Mutations at the interface between a minibinder and an ArsR family regulator

The binder covered a surface of helices, strands and a loop on its target, an ArsR family transcriptional regulator from Betaproteobacteria. The first helix of this 70-residue minibinder lay mainly over the strands and loop, and the second ran along the helical part. All structures here were computed, and every verdict on binding was a prediction from the modeled interface, never a measurement.

Target sequence: MSELFEEVANYFSLLCEPTRLKILYAVCNGERSVGDIVNEVESTQANVSRQINMLYRAKILARRKEGTQVYYRVDDEKTVDLCKAVCGRVAAQIGMPSPVVQLPVVAPKRRVAAR

Starting binder sequence: SKEKLKILKKELNKLLNAMLDFEERFEREMKEGKASPERRESAARTLAKFQIAIDNLIDKIAEEEEKLAQ

The predicted pose of the binder on its target:
């Protein structure tokens, strides 16, 4: 199906940019404001906002507000799993430790969360 | 200027909040079965307008950031 593979290619094109990958890693560790992401990724407000908007429109990120502050989170958990797997493999291949940042304390669906 | 950039960031945050409020309201309408085909089309147009406005504001922020970097 050419439509399927075109959509799959479009999905991967959203991931094939180093700054966007850094944004995904920042957000996969917990909800983040744009300011938090800007500081962690070391990029401009405009660039971060533009990249986040692309990921949001593609439904890879979701957002919510608390008061007047807007927070982004990963909406597509499979994207997080994919990125972790690829990062681990690449880090091992080039002899670097994985840049995995521990996610917020969230128990798996079938585990009892601590406190 | 730094003051102009701060104002633009505030405006972007306001626009994001307005769009989010619209999205949440529309999601409730969809969940409750109250979104006619006409309402869904109208909502799509409104969301598209929000995205255009967001893109324009981000462009303005980029212009100010470039000025400050020089």
């Amino acid at each position: 199906m050419s439509e399927l593979f075109e959509e799959v290619a479009n999905y991967f094109s959203l991931l094939c940019e180093p700054t966007r990958l850094k944004i995904l890693y920042a957000v996969c560790n917990g909800e983040r404001s744009v300011g938090d992401i800007v500081n962690e990724v070391e990029s401009t407000q405009a660039n971060v906002s533009r990249q986040i908007n692309m990921l949001y429109r593609a439904k890879i990120l979701a957002r919510r507000k608390e008061g007047t502050q807007v927070y982004y989170r990963v909406d597509d958990e499979k994207t997080v799993d994919l990125c972790k797997a690829v990062c681990g493999r690449v880090a091992a291949q080039i002899g670097m430790p994985s840049p995995v940042v521990q996610l917020p304390v969230v128990a798996p669906k079938r585990r009892v969360a601590a406190r | 200027s730094k003051e102009k950039l701060k104002i633009l960031k505030k405006e972007l945050n306001k626009l994001l909040n307005a769009m989010l409020d619209f999205e949440e309201r529309f999601e409730r309408e969809m969940k409750e079965g109250k979104a006619s085909p006409e309402r869904r089309e109208s909502a799509a147009r409104t969301l598209a307008k929000f995205q255009i406005a967001i893109d324009n504001l981000i462009d303005k922020i980029a212009e100010e950031e470039e000025k400050l970097a020089q």

Each mutant was made from, and compared with, the best design so far, called the incumbent. Mutated positions always belong to the binder.

The first mutation was L to M at position 16, where the leucine only grazed the target's R63, V70 and Y72. The mutant was a far poorer predicted binder and could not be placed on the target with confidence. Such light contacts did little to explain the loss, although leucine's compact, branched shape may have suited the space better than a long, flexible chain.

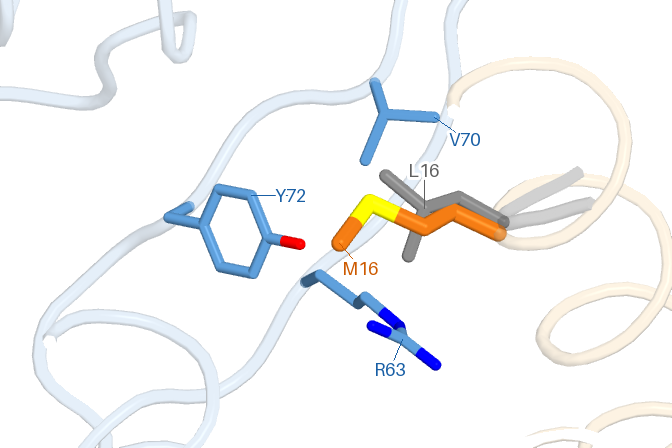
L to M at position 16, laid onto the earlier pose near the target's R63, V70 and Y72, with the old side chain gray, the new one orange and target residues blue. These views use one predicted model apiece and draw its polar contacts as dashes; some don't hold up in repeat predictions, and the text doesn't count them.

In the second helix, I to L at position 58 was paired with D to S at position 59. The isoleucine had rested against the target's A46, S49 and R50, and the aspartate had formed a salt bridge with R50. Together the mutations were predicted to impair binding severely, and no reliable pose emerged. Serine cannot supply the negative charge and leucine branches at a different carbon, so either could have been responsible.

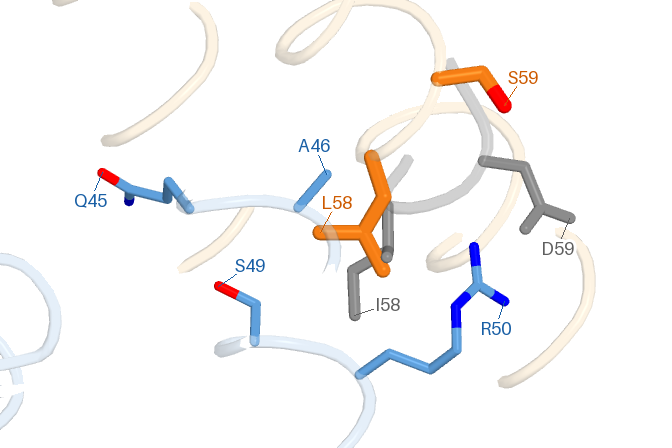
I to L at position 58 and D to S at position 59, with the target's Q45, A46, S49 and R50.

Another mutant combined Q to N at position 51 with E to W at position 65. The glutamine had hydrogen-bonded to the target's N53 and leaned on R57, while the glutamate had lain against T44 and Q45 and bonded to the backbone of Q45 and A46. This pair was expected to hurt badly, leaving the binder's placement uncertain. Tryptophan cannot accept backbone hydrogen bonds as a carboxylate does, a plausible cause, though its effect was not isolated.

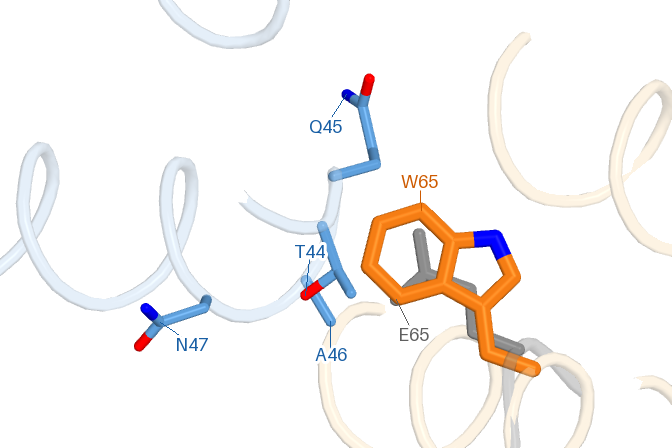
E to W at position 65, laid onto the earlier pose beside the target's T44, Q45, A46 and N47.

The leucine that skimmed the target's R63, V70 and Y72 was next changed from L to R at position 16. By the score, this mutant was greatly inferior, and it lacked a dependable pose. A positive charge beside the target's R63 may have been unwelcome, but the similar result with neutral methionine suggested that length or shape also mattered.

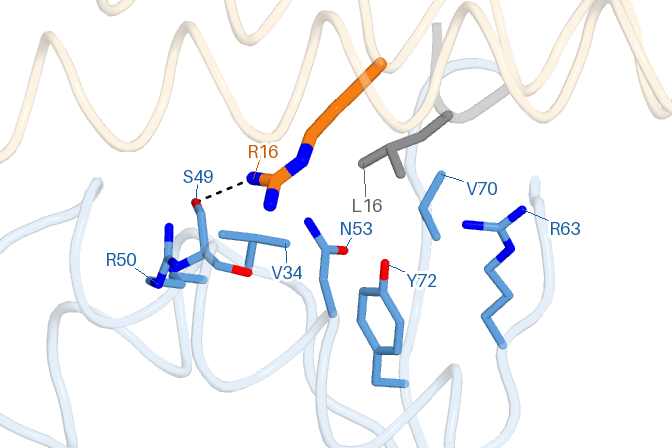
L to R at position 16 among the target's V34, S49, R50, N53, R63, V70 and Y72.

N to H at position 17 replaced an asparagine that touched the target's K65 and hydrogen-bonded to the backbone of T68. Predicted binding was essentially unchanged, and the incumbent stayed. The histidine lay against K65 and T68 and bonded to the backbone of G67 instead, while the binder's E24 gained a salt bridge with the target's K65. One hold on the loop had apparently been traded for another of similar worth.

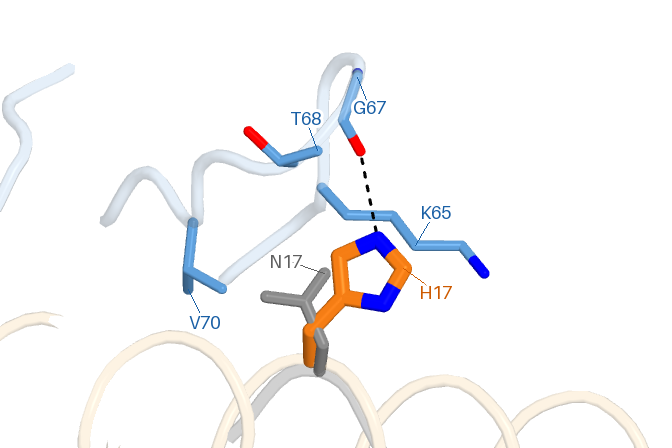
N to H at position 17, with the target's K65, G67, T68 and V70.

With Q to D at position 51, an acid replaced the glutamine that bonded to the target's N53 and lay against R57. The mutant was about level by the score and was not kept. The aspartate formed a salt bridge with R57 but had no bond to N53, and the gain and loss may have canceled.

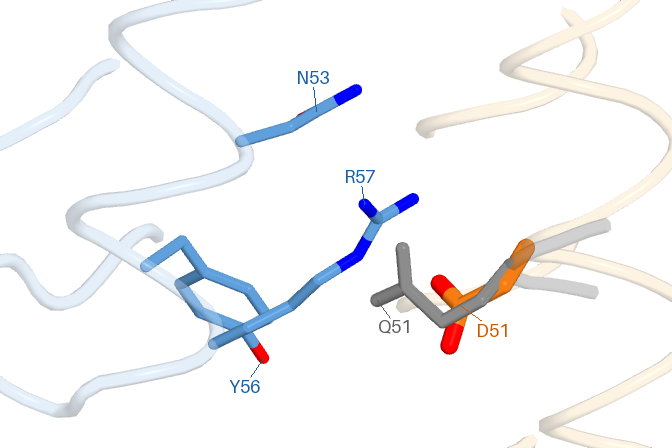
Q to D at position 51 beside the target's N53, Y56 and R57.

The same glutamine, partner to the target's N53 and R57, was changed from Q to R at position 51, along with I to M at position 54, where the isoleucine merely brushed N53. The combination was predicted to weaken binding drastically, and the model found no convincing pose. Repulsion between the new arginine and the target's R57 was one possibility, but the methionine could not be cleared.

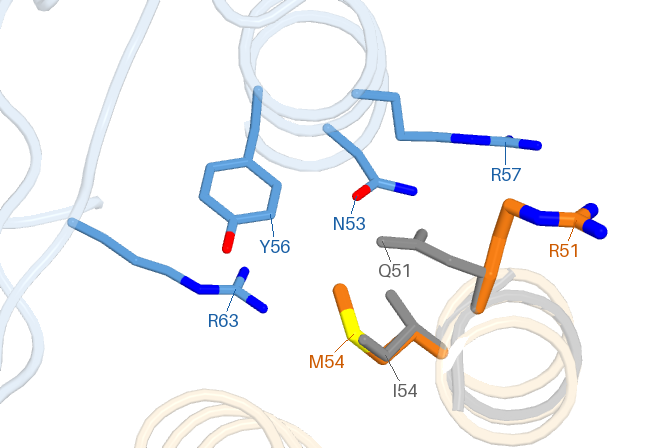
Q to R at position 51 and I to M at position 54, laid onto the earlier pose near the target's N53, Y56, R57 and R63.

K to H at position 9 altered a lysine that rested on the target's Q45. The result was a poorer predicted binder. Histidine kept that contact and added a hydrogen bond to Q45, but the binder's N17 lost its bond to the backbone of the target's T68. The local gain may have come at the cost of the first helix's fit against the loop.

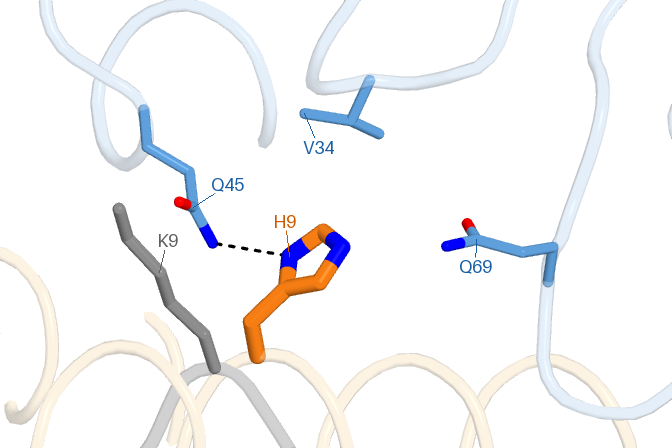
K to H at position 9, with the target's V34, Q45 and Q69.

I to Q at position 54 made a polar residue of the isoleucine that scarcely reached the target's N53. This mutation was predicted to improve binding, and the mutant became the incumbent. The glutamine hydrogen-bonded to N53. An amide can both donate and accept such bonds, which probably made it a better neighbor for asparagine than a hydrocarbon had been.

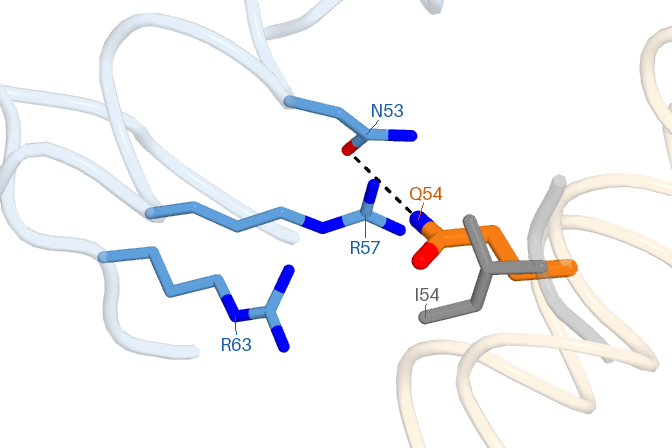
I to Q at position 54 near the target's N53, R57 and R63.

On this background, N to Q at position 17 was joined by Q to K at position 54. The asparagine had contacted the target's K65 and T68, bonding to the T68 backbone, and the glutamine had bonded to N53. A much poorer predicted binder resulted, with no trustworthy pose. The longer amide may have fitted the loop badly, or the lysine may have been repelled by the target's arginines; the two effects could not be separated.

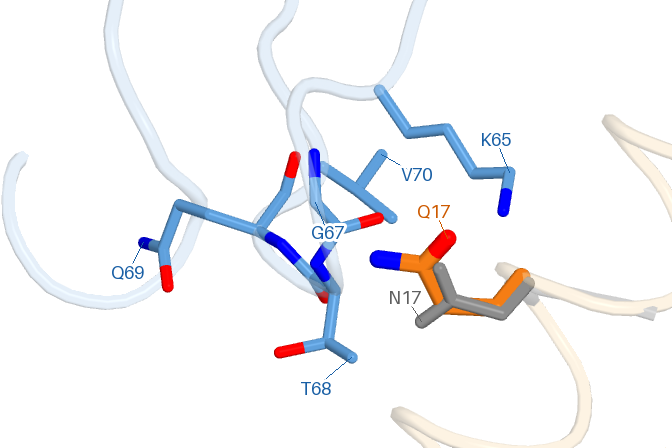
N to Q at position 17, laid onto the earlier pose beside the target's K65, G67, T68, Q69 and V70.

L to V at position 20 shortened a side chain that sat against the target's R63, R64, K65 and V70. The mutation was expected to help and was carried forward with the binder's Q54. Valine retained the same neighbors, and the binder's D21 now also lay against the target's K65. The smaller side chain perhaps let the helix settle closer to the strands.

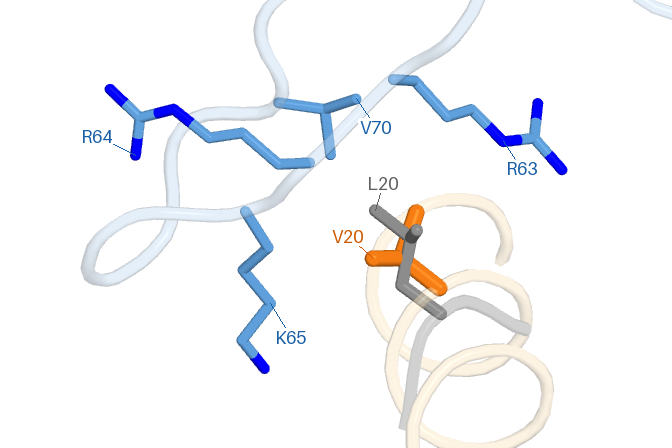
L to V at position 20 against the target's R63, R64, K65 and V70.

E to P at position 23 replaced a glutamate that hydrogen-bonded to the target's Y56 and formed a salt bridge with R63. The mutant was inferior by the score. Proline made no lasting contact with the target, and the binder's Q54 lost its bond to the target's N53. The missing carboxylate was a likely cause, possibly compounded by proline's tendency to distort a helix.

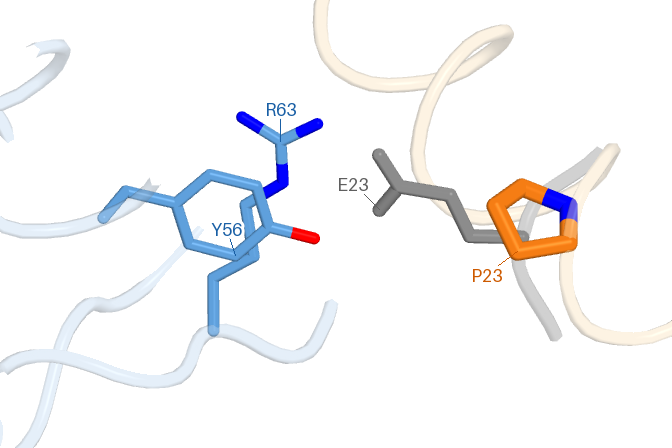
E to P at position 23, with the target's Y56 and R63.

I to V at position 58 trimmed a carbon from the residue lying on the target's A46, S49 and R50. It made no appreciable difference to predicted binding, so isoleucine remained. Valine, which branches at the same carbon, seemed adequate to cover the same residues. Nearby, the binder's Q51 took over from Q54 in bonding to the target's N53, and the binder's D55 lost a salt bridge with the target's R57.

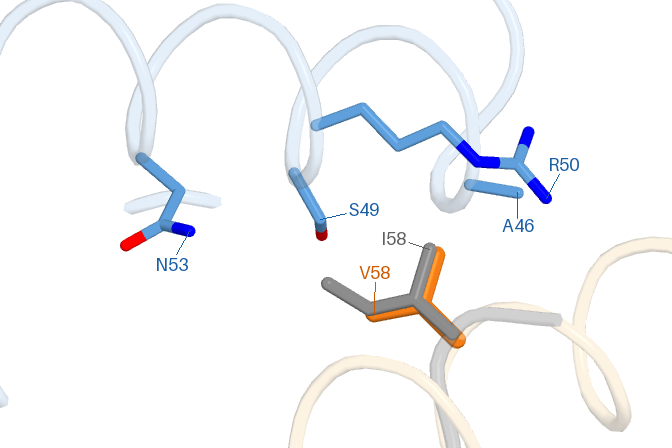
I to V at position 58 beside the target's A46, S49, R50 and N53.

Q to N at position 54 shortened the amide side chain that bonded to the target's N53. This was predicted to weaken binding. Asparagine still made the bond, but the binder adopted a different pose, suggesting that glutamine's extra reach had allowed the contact from a more favorable position.

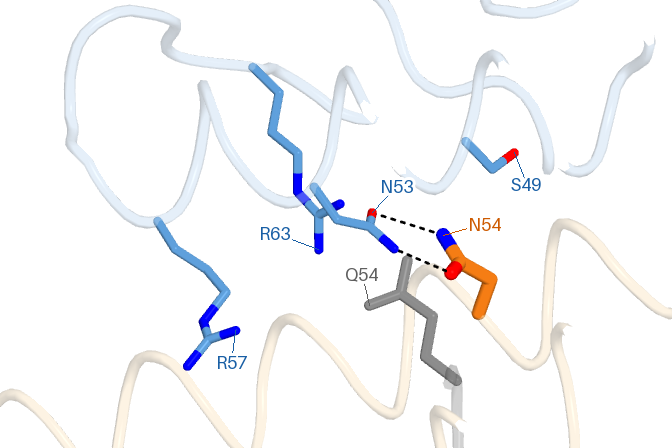
Q to N at position 54 near the target's S49, N53, R57 and R63.

The aspartate that paired with the target's R57 was changed from D to S at position 55. The mutation was expected to hurt. Serine held no stable contact, and the bond to the target's N53 passed from the binder's Q54 to Q51. Short and uncharged, serine was presumably a poor substitute for an acid facing arginine.

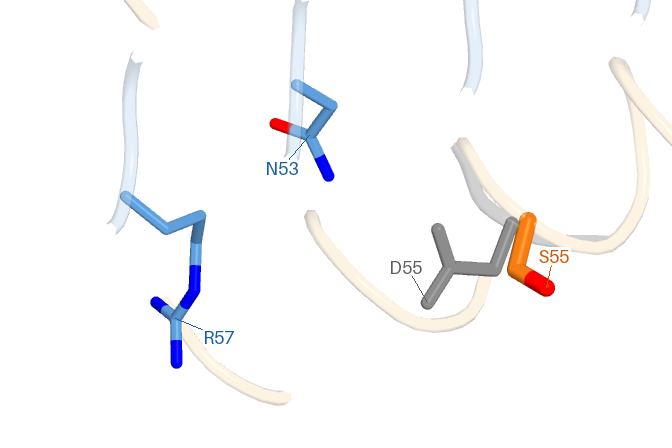
D to S at position 55, with the target's N53 and R57.

L to N at position 16 replaced a leucine that, in this incumbent, rested on the target's V70. The mutant was a poorer predicted binder. Asparagine made only glancing contact with R63, V70 and Y72, although the binder's Q54 gained a hydrogen bond to the target's R57. Alongside the methionine and arginine results, this suggested that the site preferred both leucine's shape and its nonpolar character.

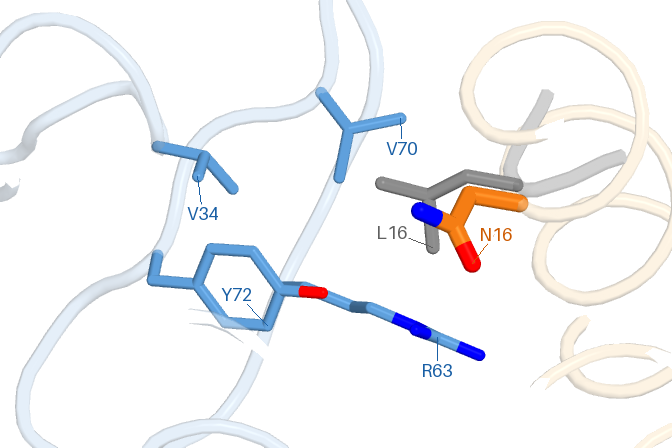
L to N at position 16 among the target's V34, R63, V70 and Y72.

M to H at position 19 changed a methionine that had only faint contact with the target's R63. The mutation was predicted to impair binding. Histidine hydrogen-bonded to R63, but the binder's Q54 and D55 lost their links to the target's N53 and R57, respectively. As with histidine at position 9, a new bond seemed not to repay the disturbance elsewhere.

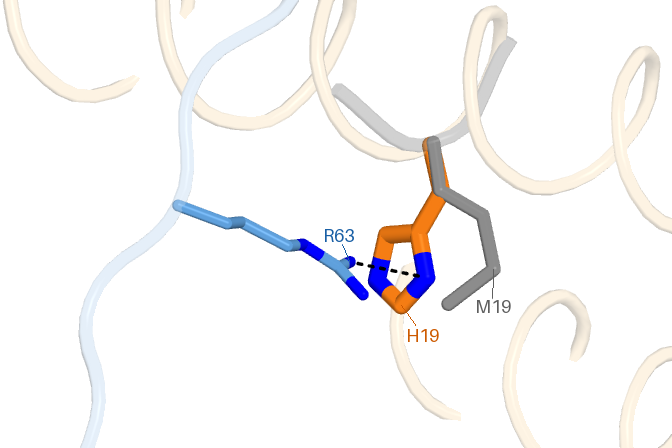
M to H at position 19 beside the target's R63.

K to I at position 9 was combined with Q to N at position 51; the lysine had lain against the target's Q45 and the glutamine against R57. The pair was predicted to strengthen binding, and both mutations were kept. Each new residue retained its predecessor's neighbor. The binder's L16 gained contact with the target's R63, while the binder's N13 lost a bond to the backbone of the target's T68. More compact side chains may have eased the fit, but neither mutation could be credited alone. Asparagine's acceptability here did point to tryptophan as the likelier problem in the earlier pairing with position 65.

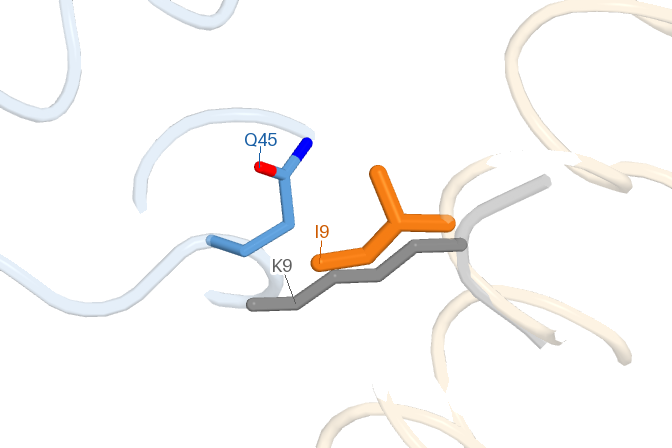
K to I at position 9 against the target's Q45.

That mutant was the best design overall. Carrying I9, V20, N51 and Q54, it had a confidently modeled interface and was a far better predicted binder than the starting design.

Final binder sequence: SKEKLKILIKELNKLLNAMVDFEERFEREMKEGKASPERRESAARTLAKFNIAQDNLIDKIAEEEEKLAQ

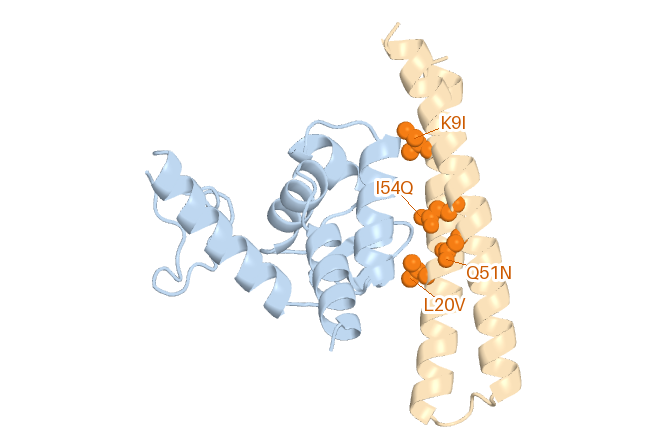
The final complex, with the target pale blue, the binder pale orange and the side chains that differ from the start shown as orange spheres.

On the binder's first helix, the predictions favored compact nonpolar side chains facing the target's strands: leucine at position 16 against R63 and V70, and valine at position 20 against R63 through K65 and V70. Position 17 accepted asparagine or histidine, each bonding to the loop's backbone. On the second helix, they favored glutamine at position 54 to reach the target's N53, and isoleucine or valine at position 58 over A46, S49 and R50. Isoleucine at position 9 and asparagine at position 51 were favored as a pair.

Acids complemented the target's positive charges, with binder positions 21, 23, 55 and 59 pairing with its K65, R63, R57 and R50, respectively, while the binder's E65 held the backbone of the target's Q45 and A46. Of these acids, only those at positions 23 and 55 were replaced singly, both at a predicted cost. The predictions argued against long or polar replacements at position 16, proline at 23, a shorter amide at 54, and histidines at 9 or 19, whose new bonds came with losses elsewhere. Less certainly, since the evidence came mostly from paired mutations, they also disfavored bulk at position 65 and added positive charge near the target's arginines.